# Side-chain substitutions in a minibinder against a SWIM-type domain protein

The target was a SWIM-type domain-containing protein from Haloferacales, and the starting design was a helical minibinder of 64 residues.

Target sequence: MTSKPNVPNTTAESTVDAVDERDVRALTETMFVDREAPDFYRVRTQRGDEYVVDTREPACTCPDFQYRDVRCKHVRRVQFEAGELDPDTVAADVHTALDALDDRLAALAARRAEYVGLLSTIDRFERR

Starting design: QYKRELEELLEKVKDDPEGKALIRRFMNIAEKNYGPLDDFDSYFVKKDVRMMISLYDSYLEEKQ

Here is the predicted structure of the unmutated complex.
Amino acid sequence: MTSKPNVPNTTAESTVDAVDERDVRALTETMFVDREAPDFYRVRTQRGDEYVVDTREPACTCPDFQYRDVRCKHVRRVQFEAGELDPDTVAADVHTALDALDDRLAALAARRAEYVGLLSTIDRFERR
Amino acid sequence: QYKRELEELLEKVKDDPEGKALIRRFMNIAEKNYGPLDDFDSYFVKKDVRMMISLYDSYLEEKQ
């Protein structure tokens, strides 16, 4: 059975959601990174907020890390600058997500065409 | 236990003006980030105290 345009592609939605926004923010937001000590960095944001990052644990003083216990955008930014994370990995994930979005757009376009055809059929019926 | 570790760190840095300034800078950053929290001991539990201890150890390692 070929993939039907009438059925939402749940896998495509999962792939799009898999692009980690924290990686995107780490790469795209303005941050200034200064070394305080070996493996410790001060990260300053565009708004003037400051955070300390430990690259070994890793850890950060920001609320995202402190309350959610997750690798925040500040840790990720330092890891990208240190070469511990590769921006091309994020680009590959975005390309995969774009392919999934293209599939969804094609399916929706096919569904729309079906409805347009239905209106034409109804119009011909009414001329009877 | 984290209170004793913090007190030991603060006593340790008293004789190291550069290290003391480093630790004070960390504490100022952490307090600014969590300004609504008035319970300093709760705020500096585990994560921040461990970070400060590790920071000072890293600083000492660089000093030789």
């Amino acid at each position: 059975m070929t993939s039907k345009p009438n059925v939402p592609n749940t896998t495509a939605e999962s792939t799009v959601d898999a692009v980690d926004e924290r990686d995107v923010r780490a790469l795209t937001e303005t941050m200034f990174v200064d070394r305080e000590a070996p493996d410790f960095y001060r990260v300053r944001t565009q708004r003037g907020d400051e955070y300390v990052v430990d690259t070994r644990e890793p850890a950060c003083t920001c609320p995202d890390f402190q309350y959610r216990d997750v690798r925040c955008k500040h840790v990720r930014r330092v890891q990208f600058e240190a070469g511990e994370l590769d921006p091309d990995t994020v680009a590959a994930d975005v390309h995969t997500a774009l392919d999934a979005l293209d599939d969804r757009l094609a399916a929706l376009a096919a569904r729309r065409a079906e409805y347009v055809g239905l209106l034409s059929t109804i119009d011909r019926f009414e001329r009877r | 236990q984290y209170k004793r570790e913090l007190e030991e760190l603060l006593e340790k840095v008293k004789d190291d003006p550069e290290g003391k300034a480093l630790i004070r800078r960390f504490m100022n950053i952490a307090e600014k980030n969590y300004g609504p929290l008035d319970d300093f001991d709760s705020y500096f539990v585990k994560k921040d105290v461990r970070m400060m201890i590790s920071l000072y150890d890293s600083y000492l390692e660089e000093k030789q």

All structures here were modelled, and every verdict on binding is a prediction computed from those models, not a measurement.

The binder met the target with its second and third helices. On helix 2, Leu22 and Arg25 engaged target Glu36, while Phe26 and Ile29 covered the strand surface around target Val52. Binder Asn33 and Tyr34 both hydrogen-bonded to target Thr61, in a nearby loop.

On helix 3, Met51 lay along the same loop, and Ser54, Leu55 and Ser58 gathered around target Phe40. Salt bridges flanked this stretch, joining binder Lys47 to target Asp69 and binder Glu62 to target Arg35. Each variant was built from, and compared with, the working design, meaning the best design up to that point.

## 1. p.Tyr59Phe

The helix 3 substitution p.Tyr59Phe left predicted binding about the same. Either ring only grazed target Ala37, so the tyrosine hydroxyl appeared to contribute little. The starting sequence remained the working design.

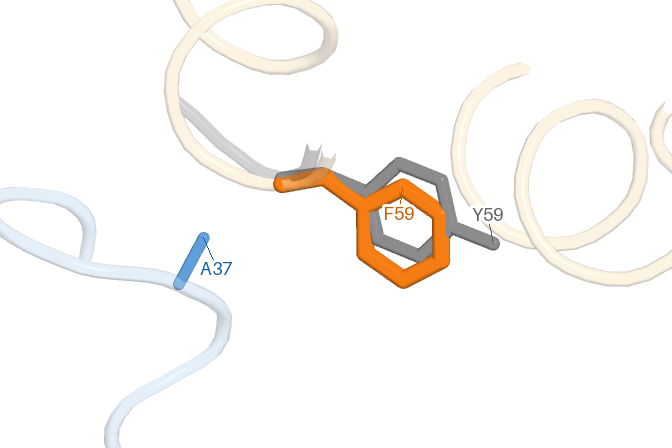
Binder p.Tyr59Phe beside target Ala37, with the old side chain in gray, the new one in orange and the target in blue. These views use one predicted model apiece and draw its polar contacts as dashes; the text follows the consensus of the predictions, so the two can differ.

## 2. p.Ser54Trp

With p.Ser54Trp in helix 3, the design ranked worse and was set aside. The small serine had rested against target Phe40, whereas the tryptophan variant could not be placed with confidence. A bulky indole may need more room than this position offers.

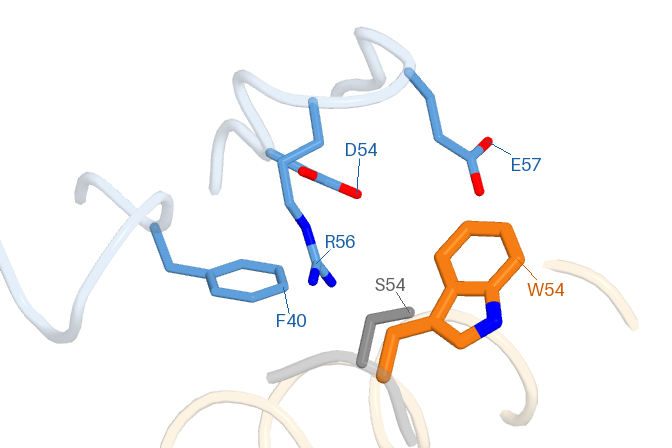
Binder p.Ser54Trp with target Phe40, Asp54, Arg56 and Glu57.

## 3. p.Leu22Tyr + p.Leu37Tyr

Predicted binding was far weaker for p.Leu22Tyr + p.Leu37Tyr, and neither was kept. Binder Leu22, in helix 2, had leaned on target Glu36, while Leu37, in a binder loop, had no lasting partner. The variant's pose was uncertain. Crowding at position 22 is plausible, but the effects of the two tyrosines could not be separated.

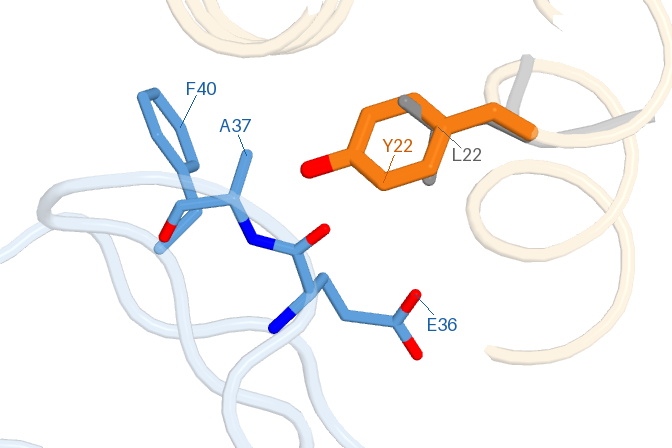
Binder p.Leu22Tyr, overlaid on the earlier design's pose, with target Glu36, Ala37 and Phe40.

## 4. p.Leu55Tyr

Introducing p.Leu55Tyr into helix 3 was computed to be unfavorable. Leucine had given target Phe40 a nonpolar partner, and with tyrosine no reliable arrangement emerged. Aromatic rings can pair well, but a longer, rigid side chain may not fit where leucine does. Leucine stayed.

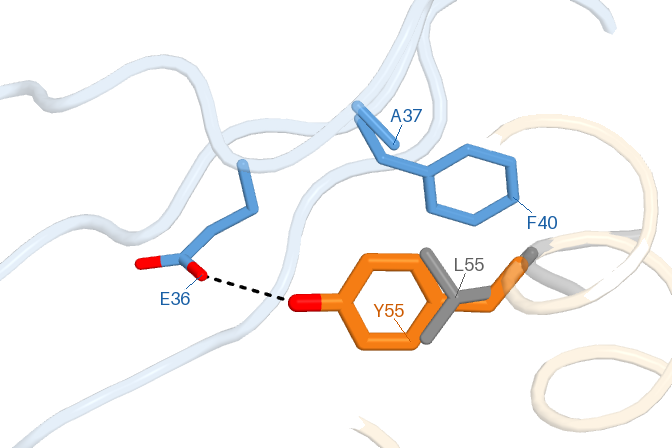
Binder p.Leu55Tyr near target Glu36, Ala37 and Phe40.

## 5. p.Phe26Asn + p.Asn33Tyr

The helix 2 pair p.Phe26Asn + p.Asn33Tyr was predicted to bind worse and was dropped. Binder Phe26 had covered target Val52 and Thr61. Binder Asn33 had touched target Tyr51 and hydrogen-bonded to both the backbone and side chain of Thr61. The new contacts could not be assigned, so the cost may have come from lost nonpolar cover, lost hydrogen bonds or both.

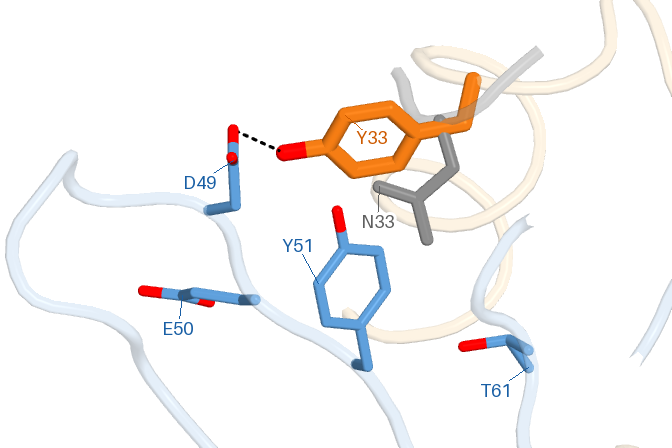
Binder p.Asn33Tyr among target Asp49, Glu50, Tyr51 and Thr61.

## 6. p.Ser58Leu

The variant carrying p.Ser58Leu in helix 3 ranked far worse, so serine was retained. It had hydrogen-bonded to the backbone of target Pro38 while sitting against Phe40. Leucine gave no dependable model of the complex. Its side chain cannot make that bond and is probably too large for so close an approach to the target backbone.

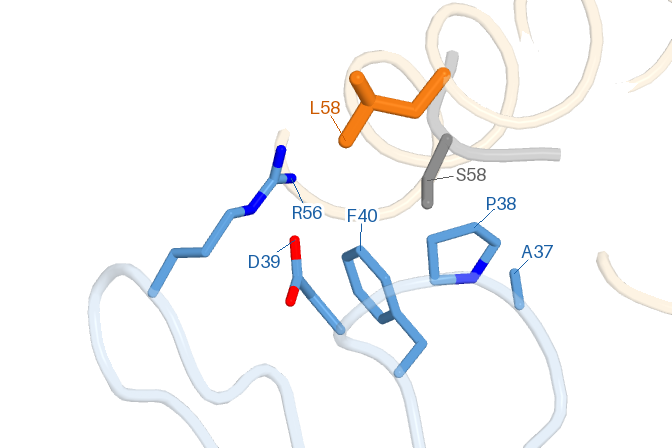
Binder p.Ser58Leu, overlaid on the earlier design's pose, with target Ala37, Pro38, Asp39 and Phe40.

## 7. p.Leu37Asp

In the binder loop, p.Leu37Asp was computed to be roughly neutral and was not adopted. Neither residue held a consistent contact with the target, which may explain why even a switch from nonpolar to charged mattered so little.

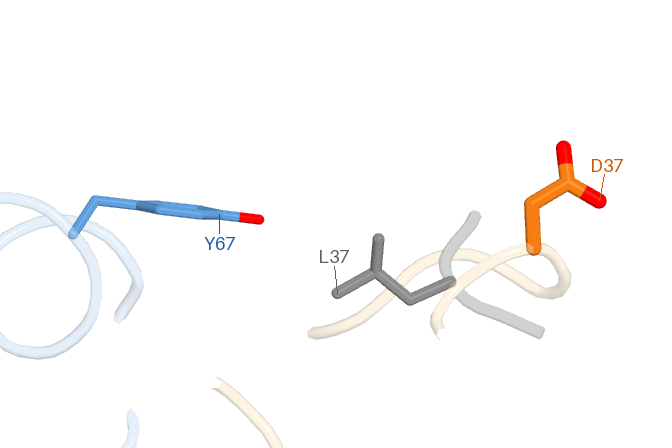
Binder p.Leu37Asp shown with target Tyr67.

## 8. p.Tyr34Phe + p.Ser54Asn

Together, p.Tyr34Phe + p.Ser54Asn were expected to enhance affinity, and both entered the working design. On helix 2, Tyr34 had hydrogen-bonded to the backbone of target Thr61 and touched Gln66. Phenylalanine gave up that bond and settled against target Cys62, Pro63, Gln66 and Tyr67. On helix 3, Asn54 preserved the contact with target Phe40. Broader packing at position 34 may have helped, although neither substitution was tested alone.

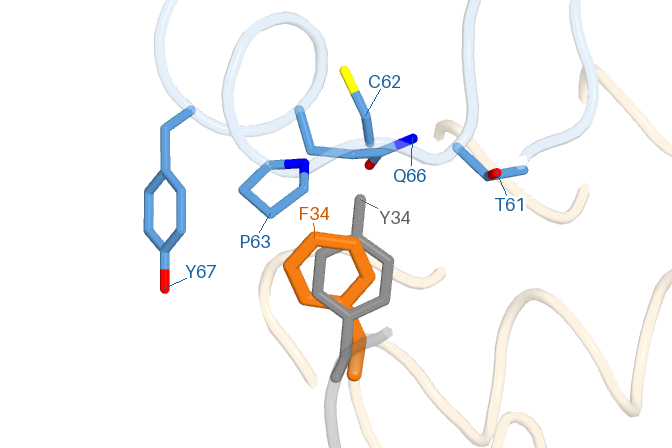
Binder p.Tyr34Phe with target Thr61, Cys62, Pro63, Gln66 and Tyr67.

## 9. p.Ile29Arg

Placing p.Ile29Arg in helix 2 made predicted binding far weaker, and isoleucine stayed. It had nestled among target Arg42, Glu50, Tyr51 and Val52, whereas the arginine variant had no trustworthy placement. Despite the nearby glutamate, this site probably suits a compact nonpolar group better than a long side chain bringing positive charge toward Arg42.

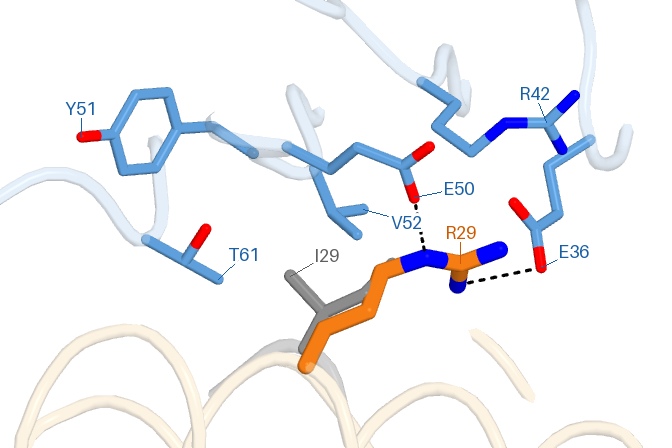
Binder p.Ile29Arg amid target Arg42, Glu50, Tyr51 and Val52.

## 10. p.Glu62Lys

The charge reversal p.Glu62Lys, near the end of helix 3, was expected to reduce affinity and was discarded. Lysine still touched target Pro38, but the glutamate's salt bridge to target Arg35 was gone. Because the packing survived, charge is the likely explanation.

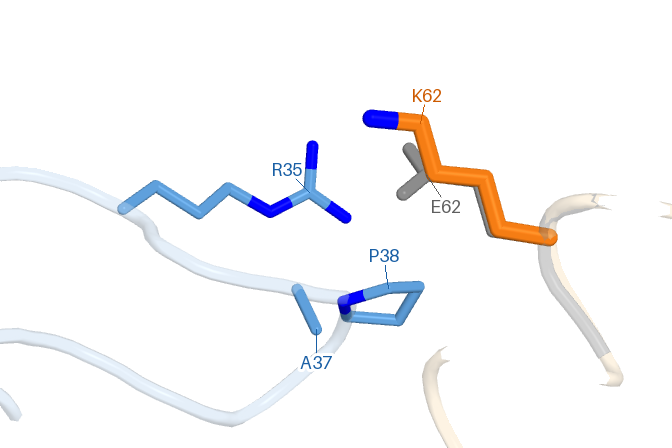
Binder p.Glu62Lys beside target Arg35, Ala37 and Pro38.

## 11. p.Leu22Met + p.Tyr59Phe

Combining p.Leu22Met + p.Tyr59Phe gave a variant that ranked about level with the working design, which was unchanged. Before and after, binder position 22 on helix 2 only brushed target Glu36, as position 59 on helix 3 did target Ala37. Such marginal contacts seemed to tolerate conservative substitutions.

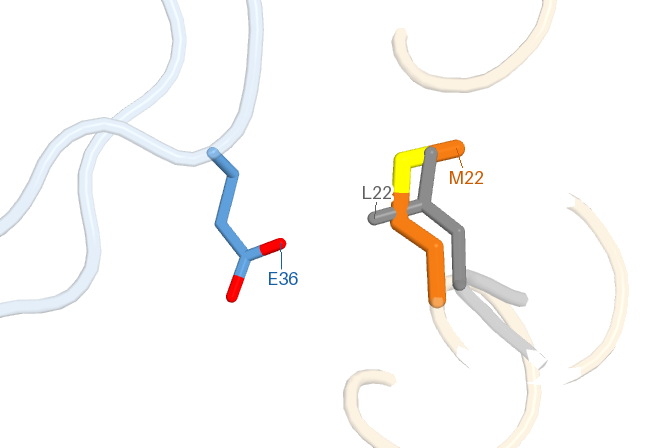
Binder p.Leu22Met next to target Glu36.

## 12. p.Asp48Glu

On helix 3, p.Asp48Glu was computed to be highly unfavorable and was not kept. In the working design, Asp48 hydrogen-bonded to target Gln66, while the glutamate variant could not be positioned reliably. The charge was the same, suggesting that one extra methylene was hard to accommodate in these surroundings.

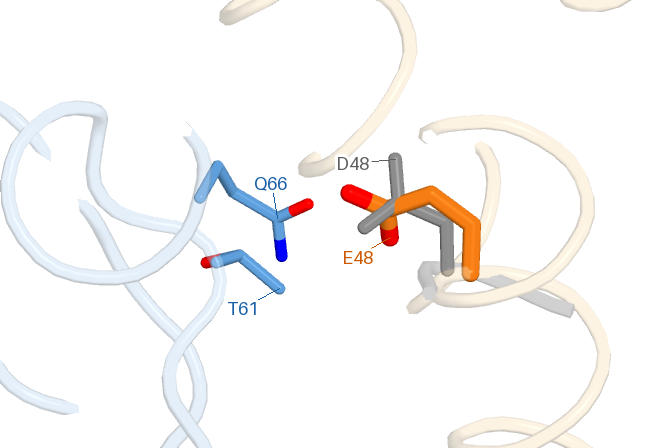
Binder p.Asp48Glu with target Thr61 and Gln66.

## 13. p.Phe34Thr

With p.Phe34Thr in helix 2, the variant was predicted to bind better and became the working design. Threonine still met target Pro63 and Gln66 but no longer reached Cys62 or Tyr67. Next door, binder Asn33 gained packing against target Thr61. The smaller residue may have let its neighbor sit more snugly, so a shorter contact list need not mean a poorer fit.

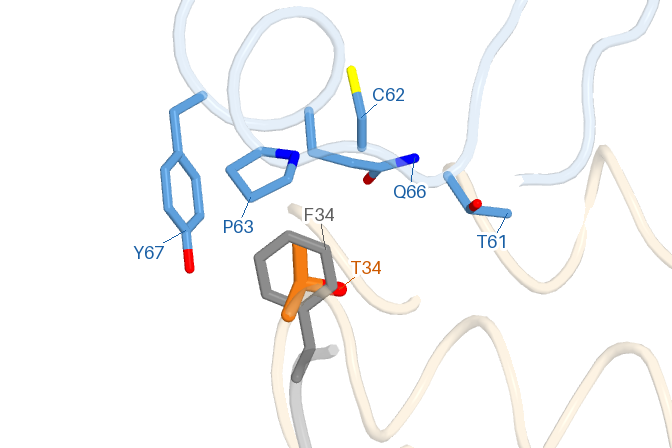
Binder p.Phe34Thr with target Thr61, Cys62, Pro63, Gln66 and Tyr67.

## 14. p.Phe26Glu + p.Ser58Ala

The combination p.Phe26Glu + p.Ser58Ala ranked far worse and was rejected. On helix 2, Glu26 held on to target Val52 but lost Thr61. On helix 3, Ala58 still touched target Phe40 but lacked the hydrogen bond to the Pro38 backbone.

The effects spread: binder Ile29 parted from target Arg42, Tyr51 and Val52, while binder Met51 picked up target Phe40 and Asp54. This suggests a shifted interface, to which either substitution could have contributed.

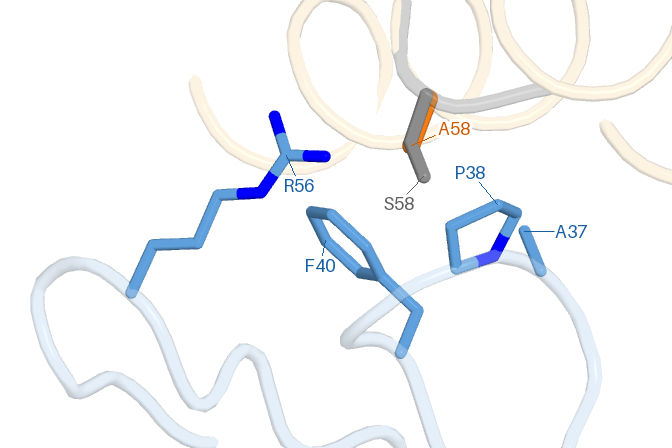
Binder p.Ser58Ala near target Ala37, Pro38, Phe40 and Arg56.

## 15. p.Ile29Leu

The isomer swap p.Ile29Leu in helix 2 was expected to reduce affinity sharply, and isoleucine again stayed. Leucine touched only target Glu50, giving up Arg42, Tyr51 and Val52, and binder Asn33 lost its packing against target Thr61. Hydrophobicity alone was apparently not enough, and the position of the branch in the side chain seemed to matter.

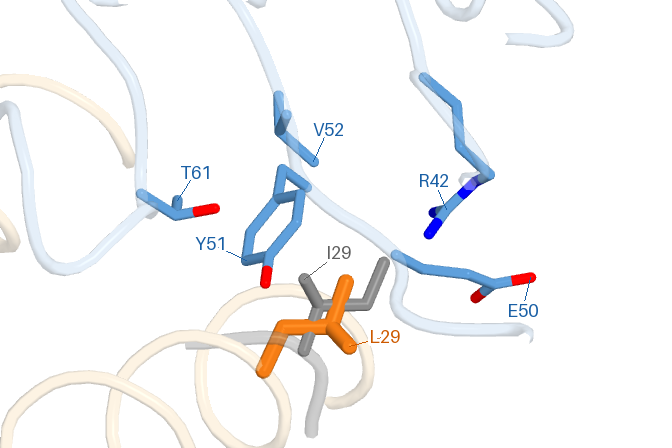
Binder p.Ile29Leu among target Arg42, Glu50, Tyr51, Val52 and Thr61.

## 16. p.Asn54Ile

Predicted binding hardly moved with p.Asn54Ile in helix 3, so asparagine remained. Isoleucine maintained the contact with target Phe40 and also reached Glu57, which formed a new salt bridge with binder Arg50. These additions brought no clear benefit, for reasons the contacts do not reveal.

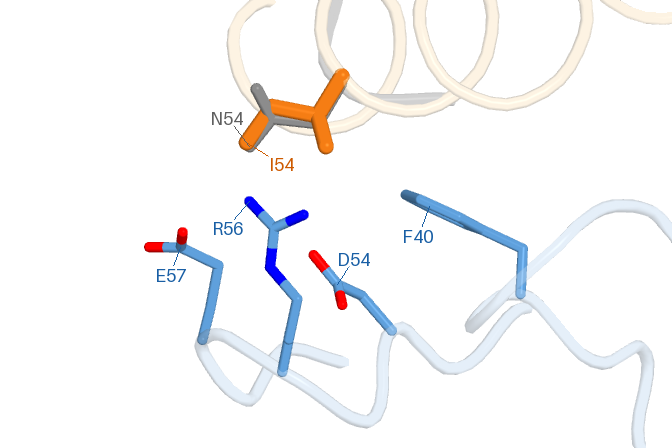
Binder p.Asn54Ile with target Phe40, Asp54, Arg56 and Glu57.

## 17. p.Asp48Glu

Made again in helix 3, now with threonine at binder position 34, p.Asp48Glu ranked about the same and was not adopted. Glutamate lay against target Gln66 without aspartate's hydrogen bond. Only position 34 distinguished this sequence from variant 12, and it too touched Gln66, so the smaller threonine may have left room that phenylalanine did not. A substitution's effect can depend on its neighbors.

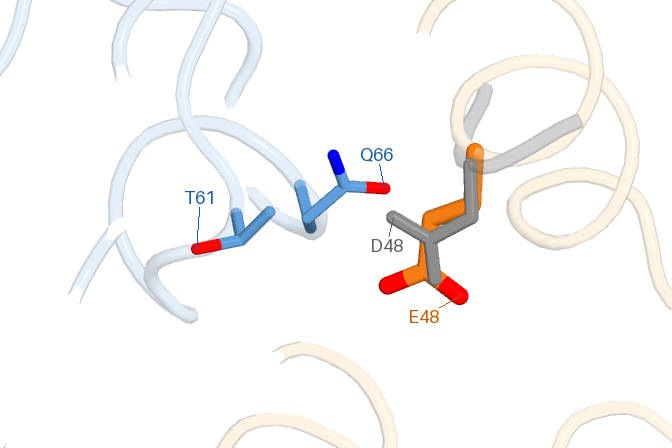
Binder p.Asp48Glu beside target Thr61 and Gln66.

## 18. p.Phe44Ile

Predicted binding was stronger with p.Phe44Ile in helix 3, which was carried forward. Isoleucine, like phenylalanine, rested on target Gln66 and Tyr67. Elsewhere, binder Tyr43 gained a hydrogen bond to target Asp69, and binder Asn33 lost its bond to the backbone of target Thr61. A small adjustment in seating may have helped, though this exchange does not by itself explain the gain.

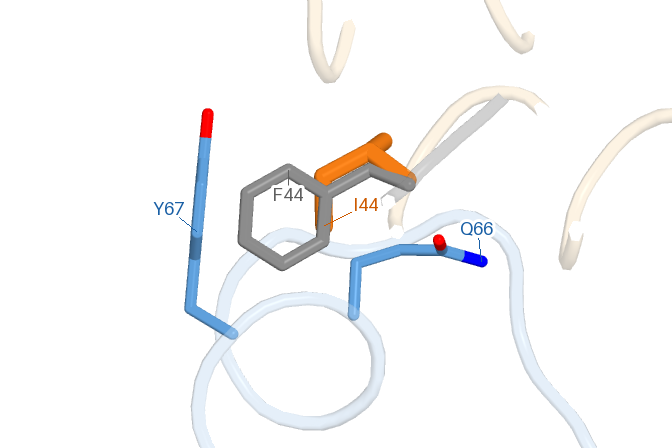
Binder p.Phe44Ile with target Gln66 and Tyr67.

## The final design

Variant 18 was the best overall, differing from the start by p.Tyr34Thr + p.Phe44Ile + p.Ser54Asn. It ranked far better than the starting design, and its interface was predicted with confidence.

Final design: QYKRELEELLEKVKDDPEGKALIRRFMNIAEKNTGPLDDFDSYIVKKDVRMMINLYDSYLEEKQ

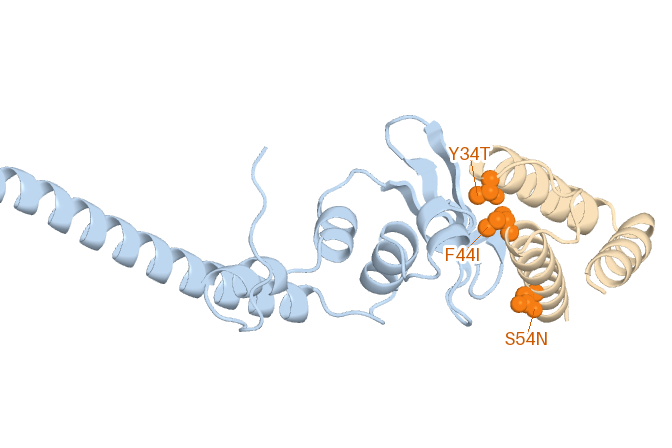
The whole final complex, with the target in pale blue, the binder in pale orange and side chains that differ from the start as orange spheres.

## What this target wants from a binder

On binder helix 2, the predictions favor well-fitted nonpolar cover around target Val52. Position 29 called for isoleucine over both arginine and leucine. Binder Phe26 and the hydrogen-bonding Asn33 also look worth keeping against target Thr61, although they were changed only in pairs.

Near target Pro63, Gln66 and Tyr67, the models prefer compact, beta-branched side chains, with binder Thr34 and Ile44 each outranking phenylalanine. Aspartate is the safer choice at binder position 48, since glutamate was tolerated in only one background.

Around target Phe40, the predictions favor binder Leu55, a modestly sized residue such as asparagine or isoleucine at 54, and Ser58 for its bond to the target backbone. Binder position 62 is best left acidic opposite target Arg35. Binder Lys47 and Met51 kept their starting partners in the final design but were never varied, while position 59 and loop position 37 offered no gain.

The predictions argue most clearly against large aromatics at binder positions 54 and 55, nonpolar bulk at 58, a positive charge at 62 and a reshaped side chain at 29.